Scientist: The target is HofO, a DNA utilization protein from Enterobacter: MPFLTETTEALALTPFSPLDFQDDNATLVHWKPLQNGGELMLEVEWQALPALFSRLAQRDVQIAAFAIAPQGTALRLRLELEHAK

The starting nanobody, numbered sequentially like the target, is: QVQLVESGGGLAKPGGSLRLSCVATGTIVRDYIMGWYRQAPGKDRELVAEILKDGDTYYADSVKGRFTISRDDAKNAVYLQMSDLKSEDTAVYYCNIMRMYSVRRRSPGYAYWGQGTRVTVSS

Predicted structure:
């Protein structure tokens, strides 16, 4: 079926790794693995939030819960992640 | 209405100890993340310690081994035992309780802050 081949572009999500979230604009503070996901805590600049969420959207996880708090001039972002089915 | 009442701040000498307490009213803290933040003169507010509802803890590197956070859900309270105090620990310390926004349940998140208790460490 030609339209199936046109719609089957490789959309495989990258496996989630907390280390992929340590860079110049974000600090990995804590990762607590759980049975079906984990808890991710980051320190991020405001300006880096859109890129961070875009990067998360490319991984095999979904955000189940979140909280944001101040941390110096940055933000402390806590995410509860679940693996996508 | 939720209120957080902090106590235990004051003056200490280097090497001394203080114990901060924070009691919540108007809610039950069992499902909250609880923590202590501080703001030193001329600096921004930053996390000192936090304790999750399952008892797991996190500490800022600057206080590891010297400070201990604990919670008592039956008393609706969170504590910070500060030992081996240093001049750089001088700050206003704020109690915080926080419940995450749940995406799946669309349940609101909450964050509540105390008014702060001053800790001064000087000789």
């Amino acid at each position: 079926m030609p339209f199936l081949t046109e719609t089957t572009e490789a959309l495989a999500l990258t496996p989630f790794s907390p280390l992929d979230f340590q860079d110049d604009n974000a600090t990995l503070v804590h990762w607590k693995p759980l049975q079906n996901g984990g808890e991710l805590m980051l320190e991020v600049e405001w300006q880096a939030l859109p890129a961070l969420f875009s990067r998360l959207a490319q991984r095999d996880v979904q955000i189940a819960a979140f909280a944001i708090a101040p941390q110096g001039t940055a933000l402390r972002l806590r995410l509860e992640l679940e693996h996508a089915k | 209405q939720v209120q957080l009442v902090e106590s235990g701040g004051g003056l200490a000498k280097p090497g001394g100890s203080l114990r901060l307490s924070c009691v919540a009213t108007g809610t039950i803290v069992r499902d909250y993340i609880m923590g202590w933040y501080r703001q030193a003169p001329g600096k921004d507010r930053e996390l000192v310690a936090e304790i999750l509802k399952d008892g797991d803890t996190y500490y800022a590197d600057s206080v590891k081994g010297r400070f201990t956070i604990s919670r008592d859900d039956a008393k609706n309270a969170v504590y910070l035992q500060m030992s081996d105090l240093k001049s750089e620990d001088t700050a206003v310390y704020y109690c915080n309780i926080m419940r995450m926004y749940s995406v799946r349940r669309r349940s609101p998140g909450y964050a509540y802050w105390g008014q702060g208790t001053r800790v001064t460490v000087s000789s």

All structures and binding outcomes here are computed, not measured.

Is the binder mutation D54Q tolerated without loss of predicted affinity?

Colleague: Yes, predicted affinity is about unchanged. D54 in CDR2 forms a salt bridge with the target's K32, while glutamine makes no stable contact. That bridge seems dispensable, perhaps because the binder's D56 also pairs with K32. We keep D54.

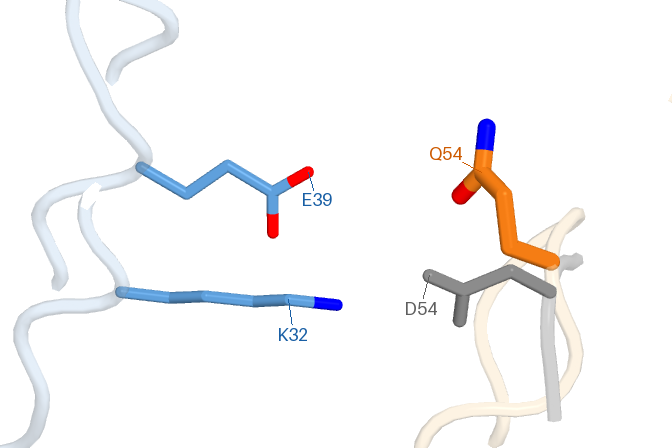
D54Q near the target's K32 and E39, with the old side chain gray, the new one orange and target residues blue. Only one of the repeated predictions is pictured each time, with dashes for its possible hydrogen bonds; the text follows the consensus of the predictions, so the two can differ.

Scientist: Following A111L, how does the binder compare with the baseline?

Colleague: It is predicted to bind better. Alanine at this CDR3 position makes no lasting contact, but leucine reaches the target's A69, probably burying extra nonpolar surface. This mutant becomes the baseline.

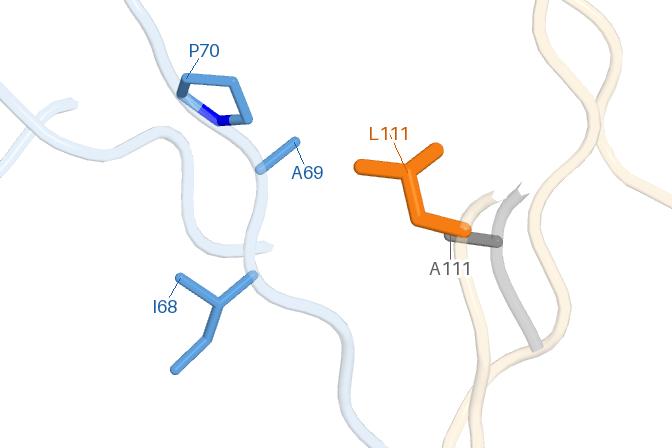
A111L with the target's I68, A69 and P70.

Scientist: What's the binding outcome of L111Y?

Colleague: A predicted reduction. Tyrosine only grazes the target's A69 and P70. The binder's W113 also loses contact with P70, and its E50 loses a salt bridge to the target's R76. The ring may be too bulky to settle here, so leucine stays.

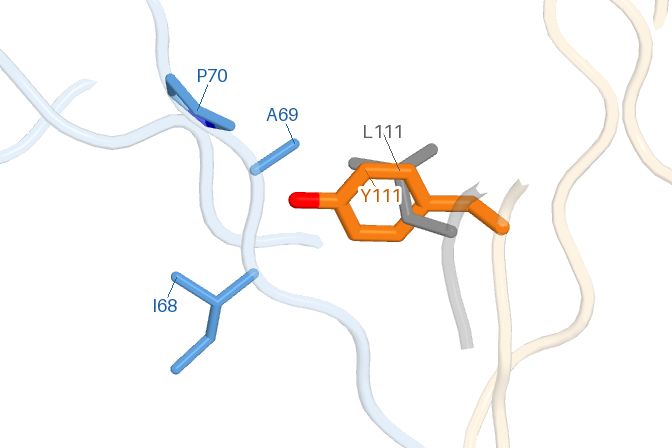
L111Y with the target's I68, A69 and P70.

Scientist: Does L52W represent an improvement?

Colleague: No, a predicted regression. L52 in CDR2 just brushes the target's E39 and R78, whereas tryptophan lies against E39 and M41. Despite the added contact, a large, mostly nonpolar ring may suit these charged surroundings poorly. We drop it.

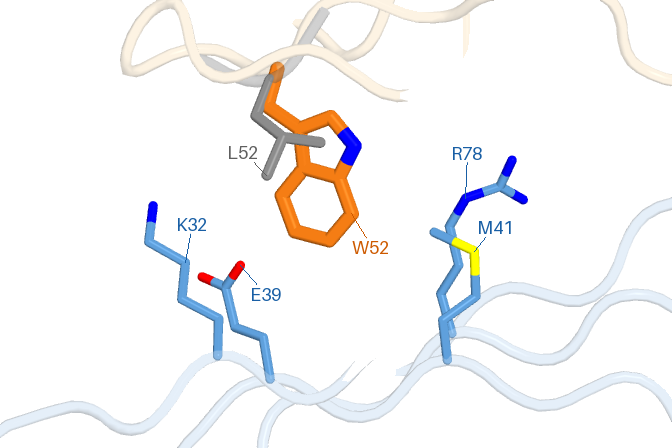
L52W with the target's K32, E39, M41 and R78.

Scientist: Is Y101W an upgrade over the baseline?

Colleague: No, it's a sideways move in predicted binding. Either ring at this CDR3 position rests against the target's F66, and the hydrogen bond between their backbones persists. The larger ring apparently adds nothing, so Y101 stays.

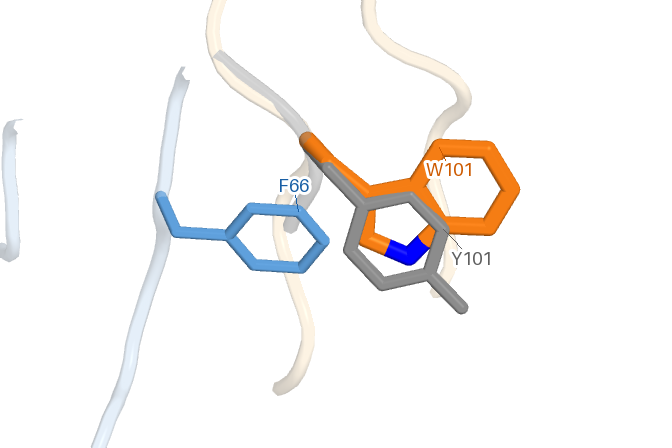
Y101W beside the target's F66.

Scientist: Are L52E and M98E together tolerated without loss of affinity?

Colleague: Yes, and predicted affinity even improves. E52 turns a glancing contact with the target's R78 into a salt bridge, though it sits near the like-charged E39. E98 in CDR3 keeps methionine's contact with the target's A67 and also pairs with R78. The binder's D56 now nestles against K32 too. Charge complementarity around R78 probably helps, but I can't credit either mutation alone. Both enter the baseline.

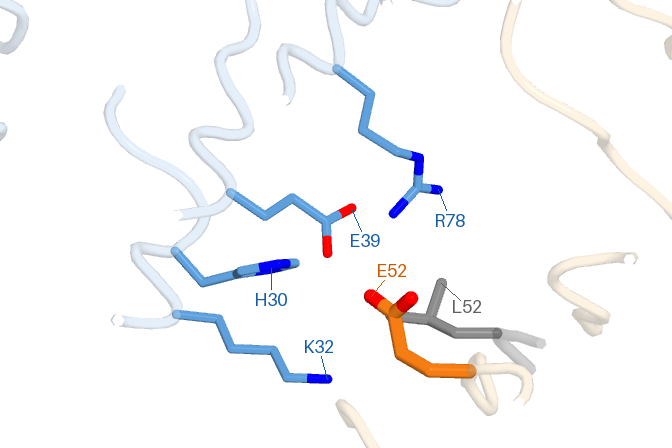
L52E with the target's H30, K32, E39 and R78.

Scientist: Following I33K and V103W, how does the binder compare?

Colleague: It is predicted to bind far worse, with no reliable bound structure. In the baseline, I33 in CDR1 leans on the target's R78, while V103 in CDR3 fits against I63, A64 and F66 and forms a backbone hydrogen bond with A64. Lysine could repel R78, and tryptophan could overcrowd the valine's site. Either or both may be responsible, and neither is kept.

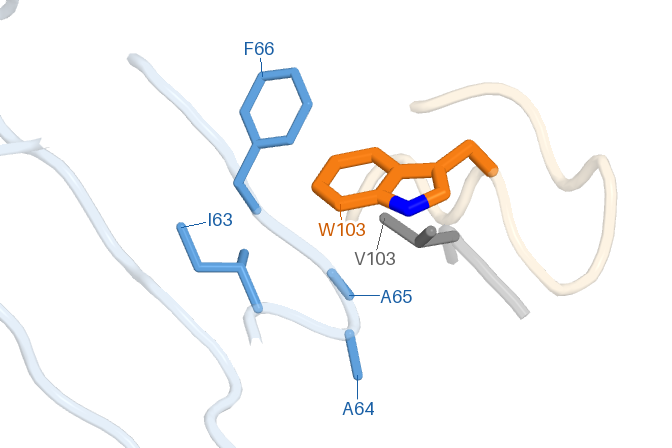
V103W with the target's I63, A64, A65 and F66.

Scientist: What's the binding outcome of N96R?

Colleague: A reduction in modelled binding. N96 in CDR3 has no persistent target contact, but arginine brings a positive charge close to the target's R78. Repulsion is the likely cost, so we keep asparagine.

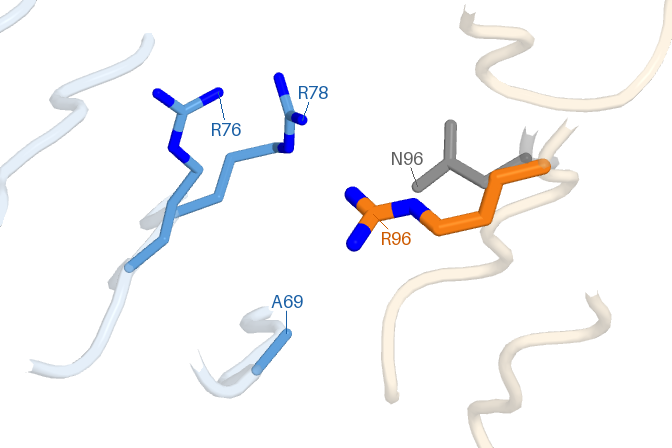
N96R with the target's A69, R76 and R78.

Scientist: Does the mutant with E98M and M100F represent an improvement?

Colleague: No, a large predicted regression. Methionine at 98 still touches the target's A67 but gives up the R78 salt bridge. M100 in CDR3 lies across the target's A65, F66, A67, R78, L79 and E80, and phenylalanine keeps all but L79. The binder's E50 also loses its bridge to R76, and D56 its close packing with K32. Lost charge pairing and a stiffer side chain could both matter. We discard the pair.

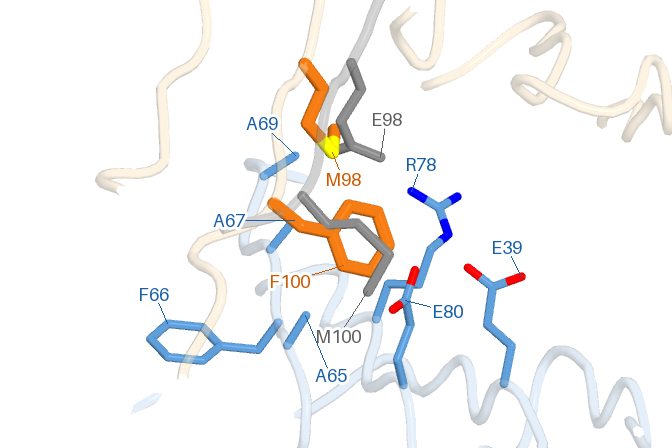
M100F and E98M with the target's E39, A65, F66, A67, A69, R78 and E80.

Scientist: Is D56E an upgrade?

Colleague: No, the predictions make it a sideways move. Both acids at this CDR2 position lie against the target's K32 and form a salt bridge with it, so the extra length seems unimportant. D56 stays.

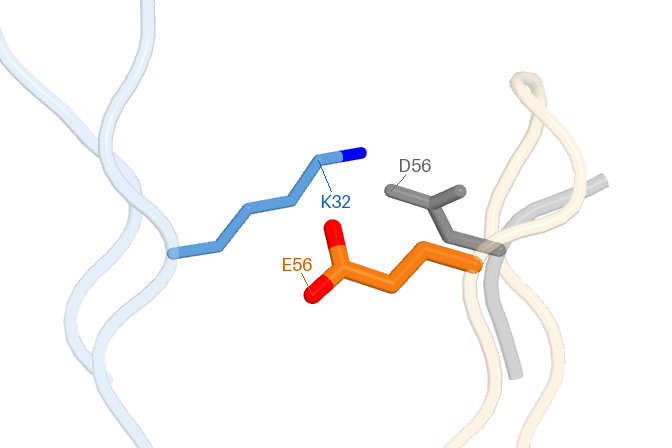
D56E beside the target's K32.

Scientist: Are E50W and M100D together tolerated without loss of affinity?

Colleague: No, predicted affinity falls sharply, and no dependable binding geometry emerges. E50 in CDR2 normally bridges the target's R76 and R78, which tryptophan cannot do. Aspartate replaces M100's broad nonpolar contact with a short, charged group, potentially near the target's E80. Both changes look costly, but their effects can't be separated. The baseline stands.

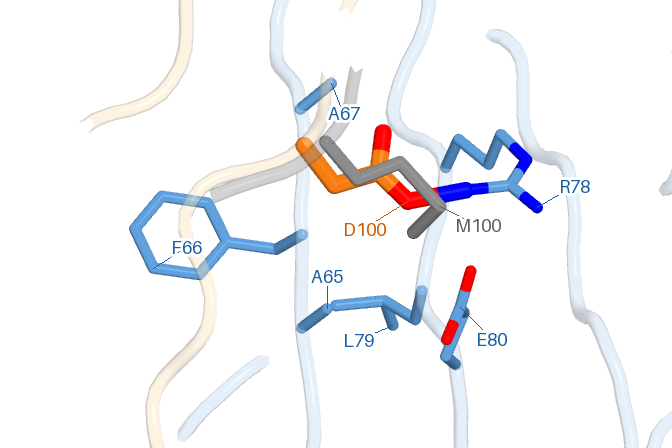
M100D with the target's A65, F66, A67, R78, L79 and E80.

Scientist: Following Y58K, how does the binder compare?

Colleague: It is expected to bind worse. Y58 in CDR2 covers the target's V29 and H30, while lysine keeps only V29, and the binder's D56 loses its packing against K32. The ring probably supplies useful surface, and positive charge may be unwelcome in this basic region. Tyrosine stays.

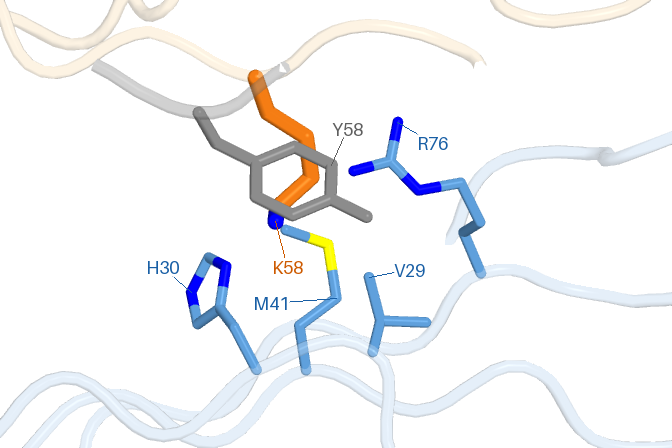
Y58K with the target's V29, H30, M41 and R76.

Scientist: What's the binding outcome of R104G?

Colleague: No meaningful predicted shift. R104 in CDR3 forms a salt bridge with the target's E82, whereas glycine merely skims A64. The bridge apparently contributes little, as is common when water competes for the charges. We keep R104.

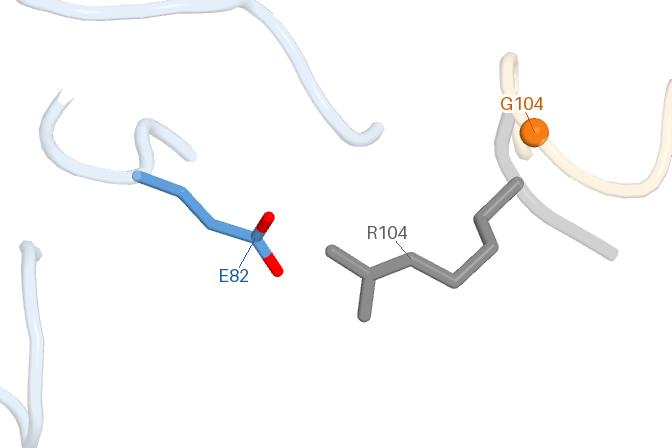
R104G near the target's E82.

Scientist: Does combining N96S and R104N represent an improvement?

Colleague: No, predicted binding is neither better nor worse. Serine at 96, like asparagine, makes no regular target contact. N104 trades the E82 bridge for faint contact with the target's A64 and E82. Neither is carried forward.

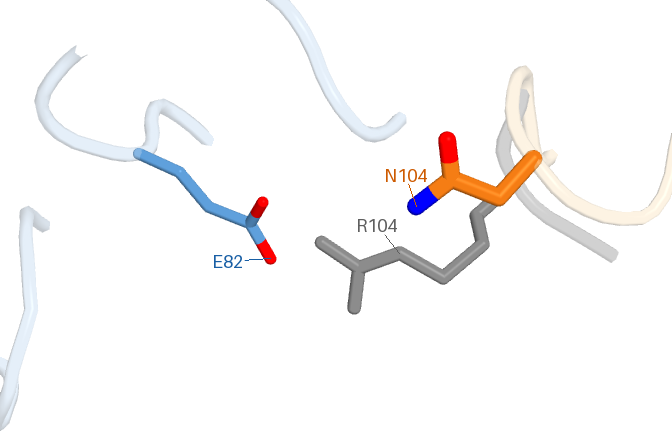
R104N, from the double mutant, near the target's E82.

Scientist: Is Y101F an upgrade?

Colleague: No, it's level with the baseline in modelled binding. Phenylalanine preserves both the packing and the backbone hydrogen bond with the target's F66, suggesting that the hydroxyl is unnecessary. The baseline keeps tyrosine.

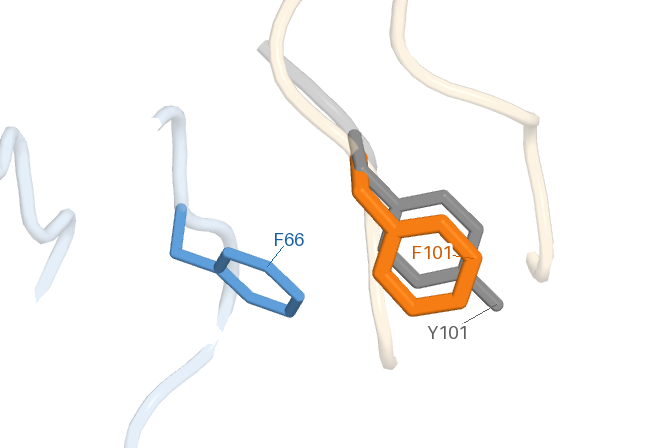
Y101F beside the target's F66.

Scientist: Is R104N alone tolerated without loss of affinity?

Colleague: Yes, predicted affinity is essentially unchanged. Asparagine again gives up the salt bridge and only brushes the target's A64 and E82. So N96S was probably not masking a loss in the double mutant. R104 remains.

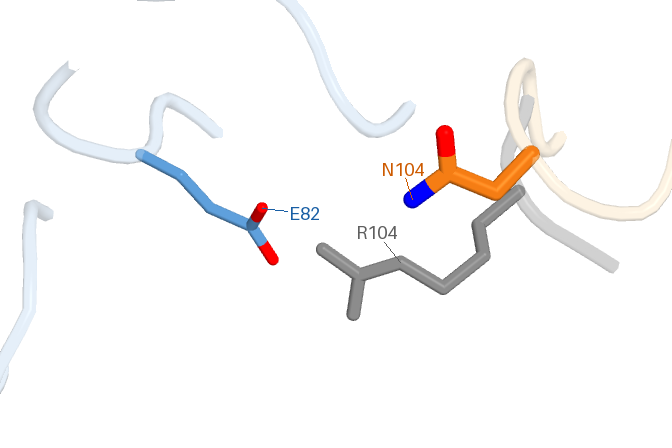
R104N alone, near the target's E82.

Scientist: Following S102D, how does the binder compare?

Colleague: It is predicted to bind better. Serine and aspartate at this CDR3 position both make only slight contact with the target's A64 and A65, so the contacts don't explain the gain. This mutant becomes the baseline.

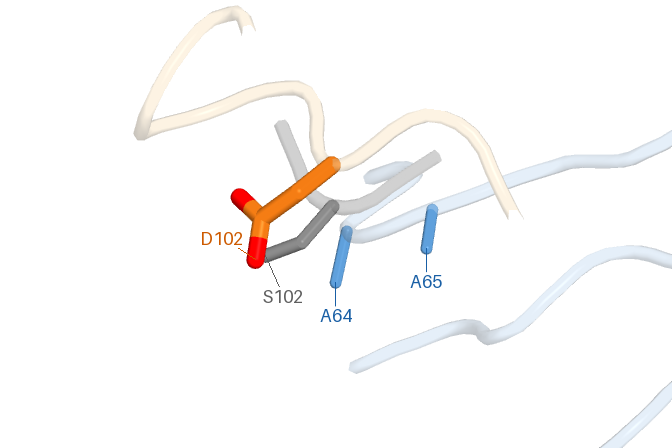
S102D with the target's A64 and A65.

Scientist: What's the binding outcome of K53R?

Colleague: No meaningful shift in the prediction. This CDR2 swap preserves the charge, and neither side chain engages the target consistently. K53 stays.

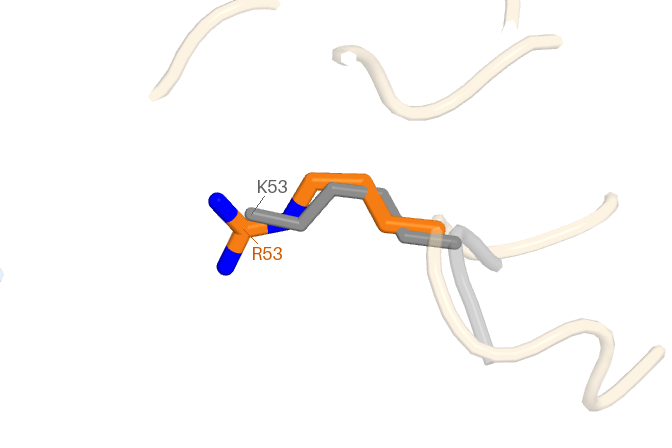
K53R, with no target residue close enough to draw.

Scientist: Which design comes out best overall?

Colleague: The one carrying L52E, M98E, S102D and A111L. It is predicted to bind far better than the start, though confidence in its modelled interface is only moderate. Its sequence is: QVQLVESGGGLAKPGGSLRLSCVATGTIVRDYIMGWYRQAPGKDRELVAEIEKDGDTYYADSVKGRFTISRDDAKNAVYLQMSDLKSEDTAVYYCNIERMYDVRRRSPGYLYWGQGTRVTVSS

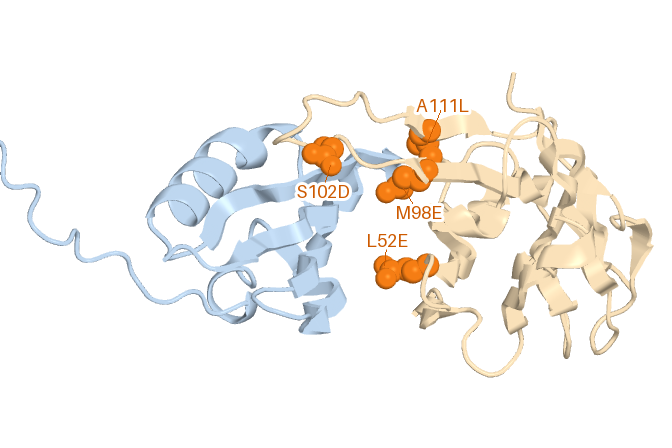
The final complex, with the target pale blue, the binder pale orange and side chains that differ from the start as orange spheres.

Scientist: What does this target want from a binder?

Colleague: The predictions favor acids facing its basic residues. In the best design, the binder's E50 pairs with R76 and R78, E52 with R78 and K32, E98 with R78, and D54 and D56 with K32.

They also favor well-fitted nonpolar side chains along the target's I63 to P70: the binder's M100, V103 and L111, plus an aromatic at 101, where tyrosine, phenylalanine and tryptophan perform alike. The backbones of 101 and 103 hydrogen-bond to the target's F66 and A64. The binder's Y58 is worth keeping against H30, and aspartate is favored at 102 for unclear reasons. Framework residues D44, R45, L47 and W113 contact the target around P70 to G72, but their importance is untested.

The binder's salt bridges from 54 and 104 appear optional. The predictions argue against arginine at 96, lysine at 58, tryptophan at 52 and tyrosine at 111. Changes at 33, 50, 100 and 103, or giving up E98, call for caution, although those large predicted losses all come from paired mutations.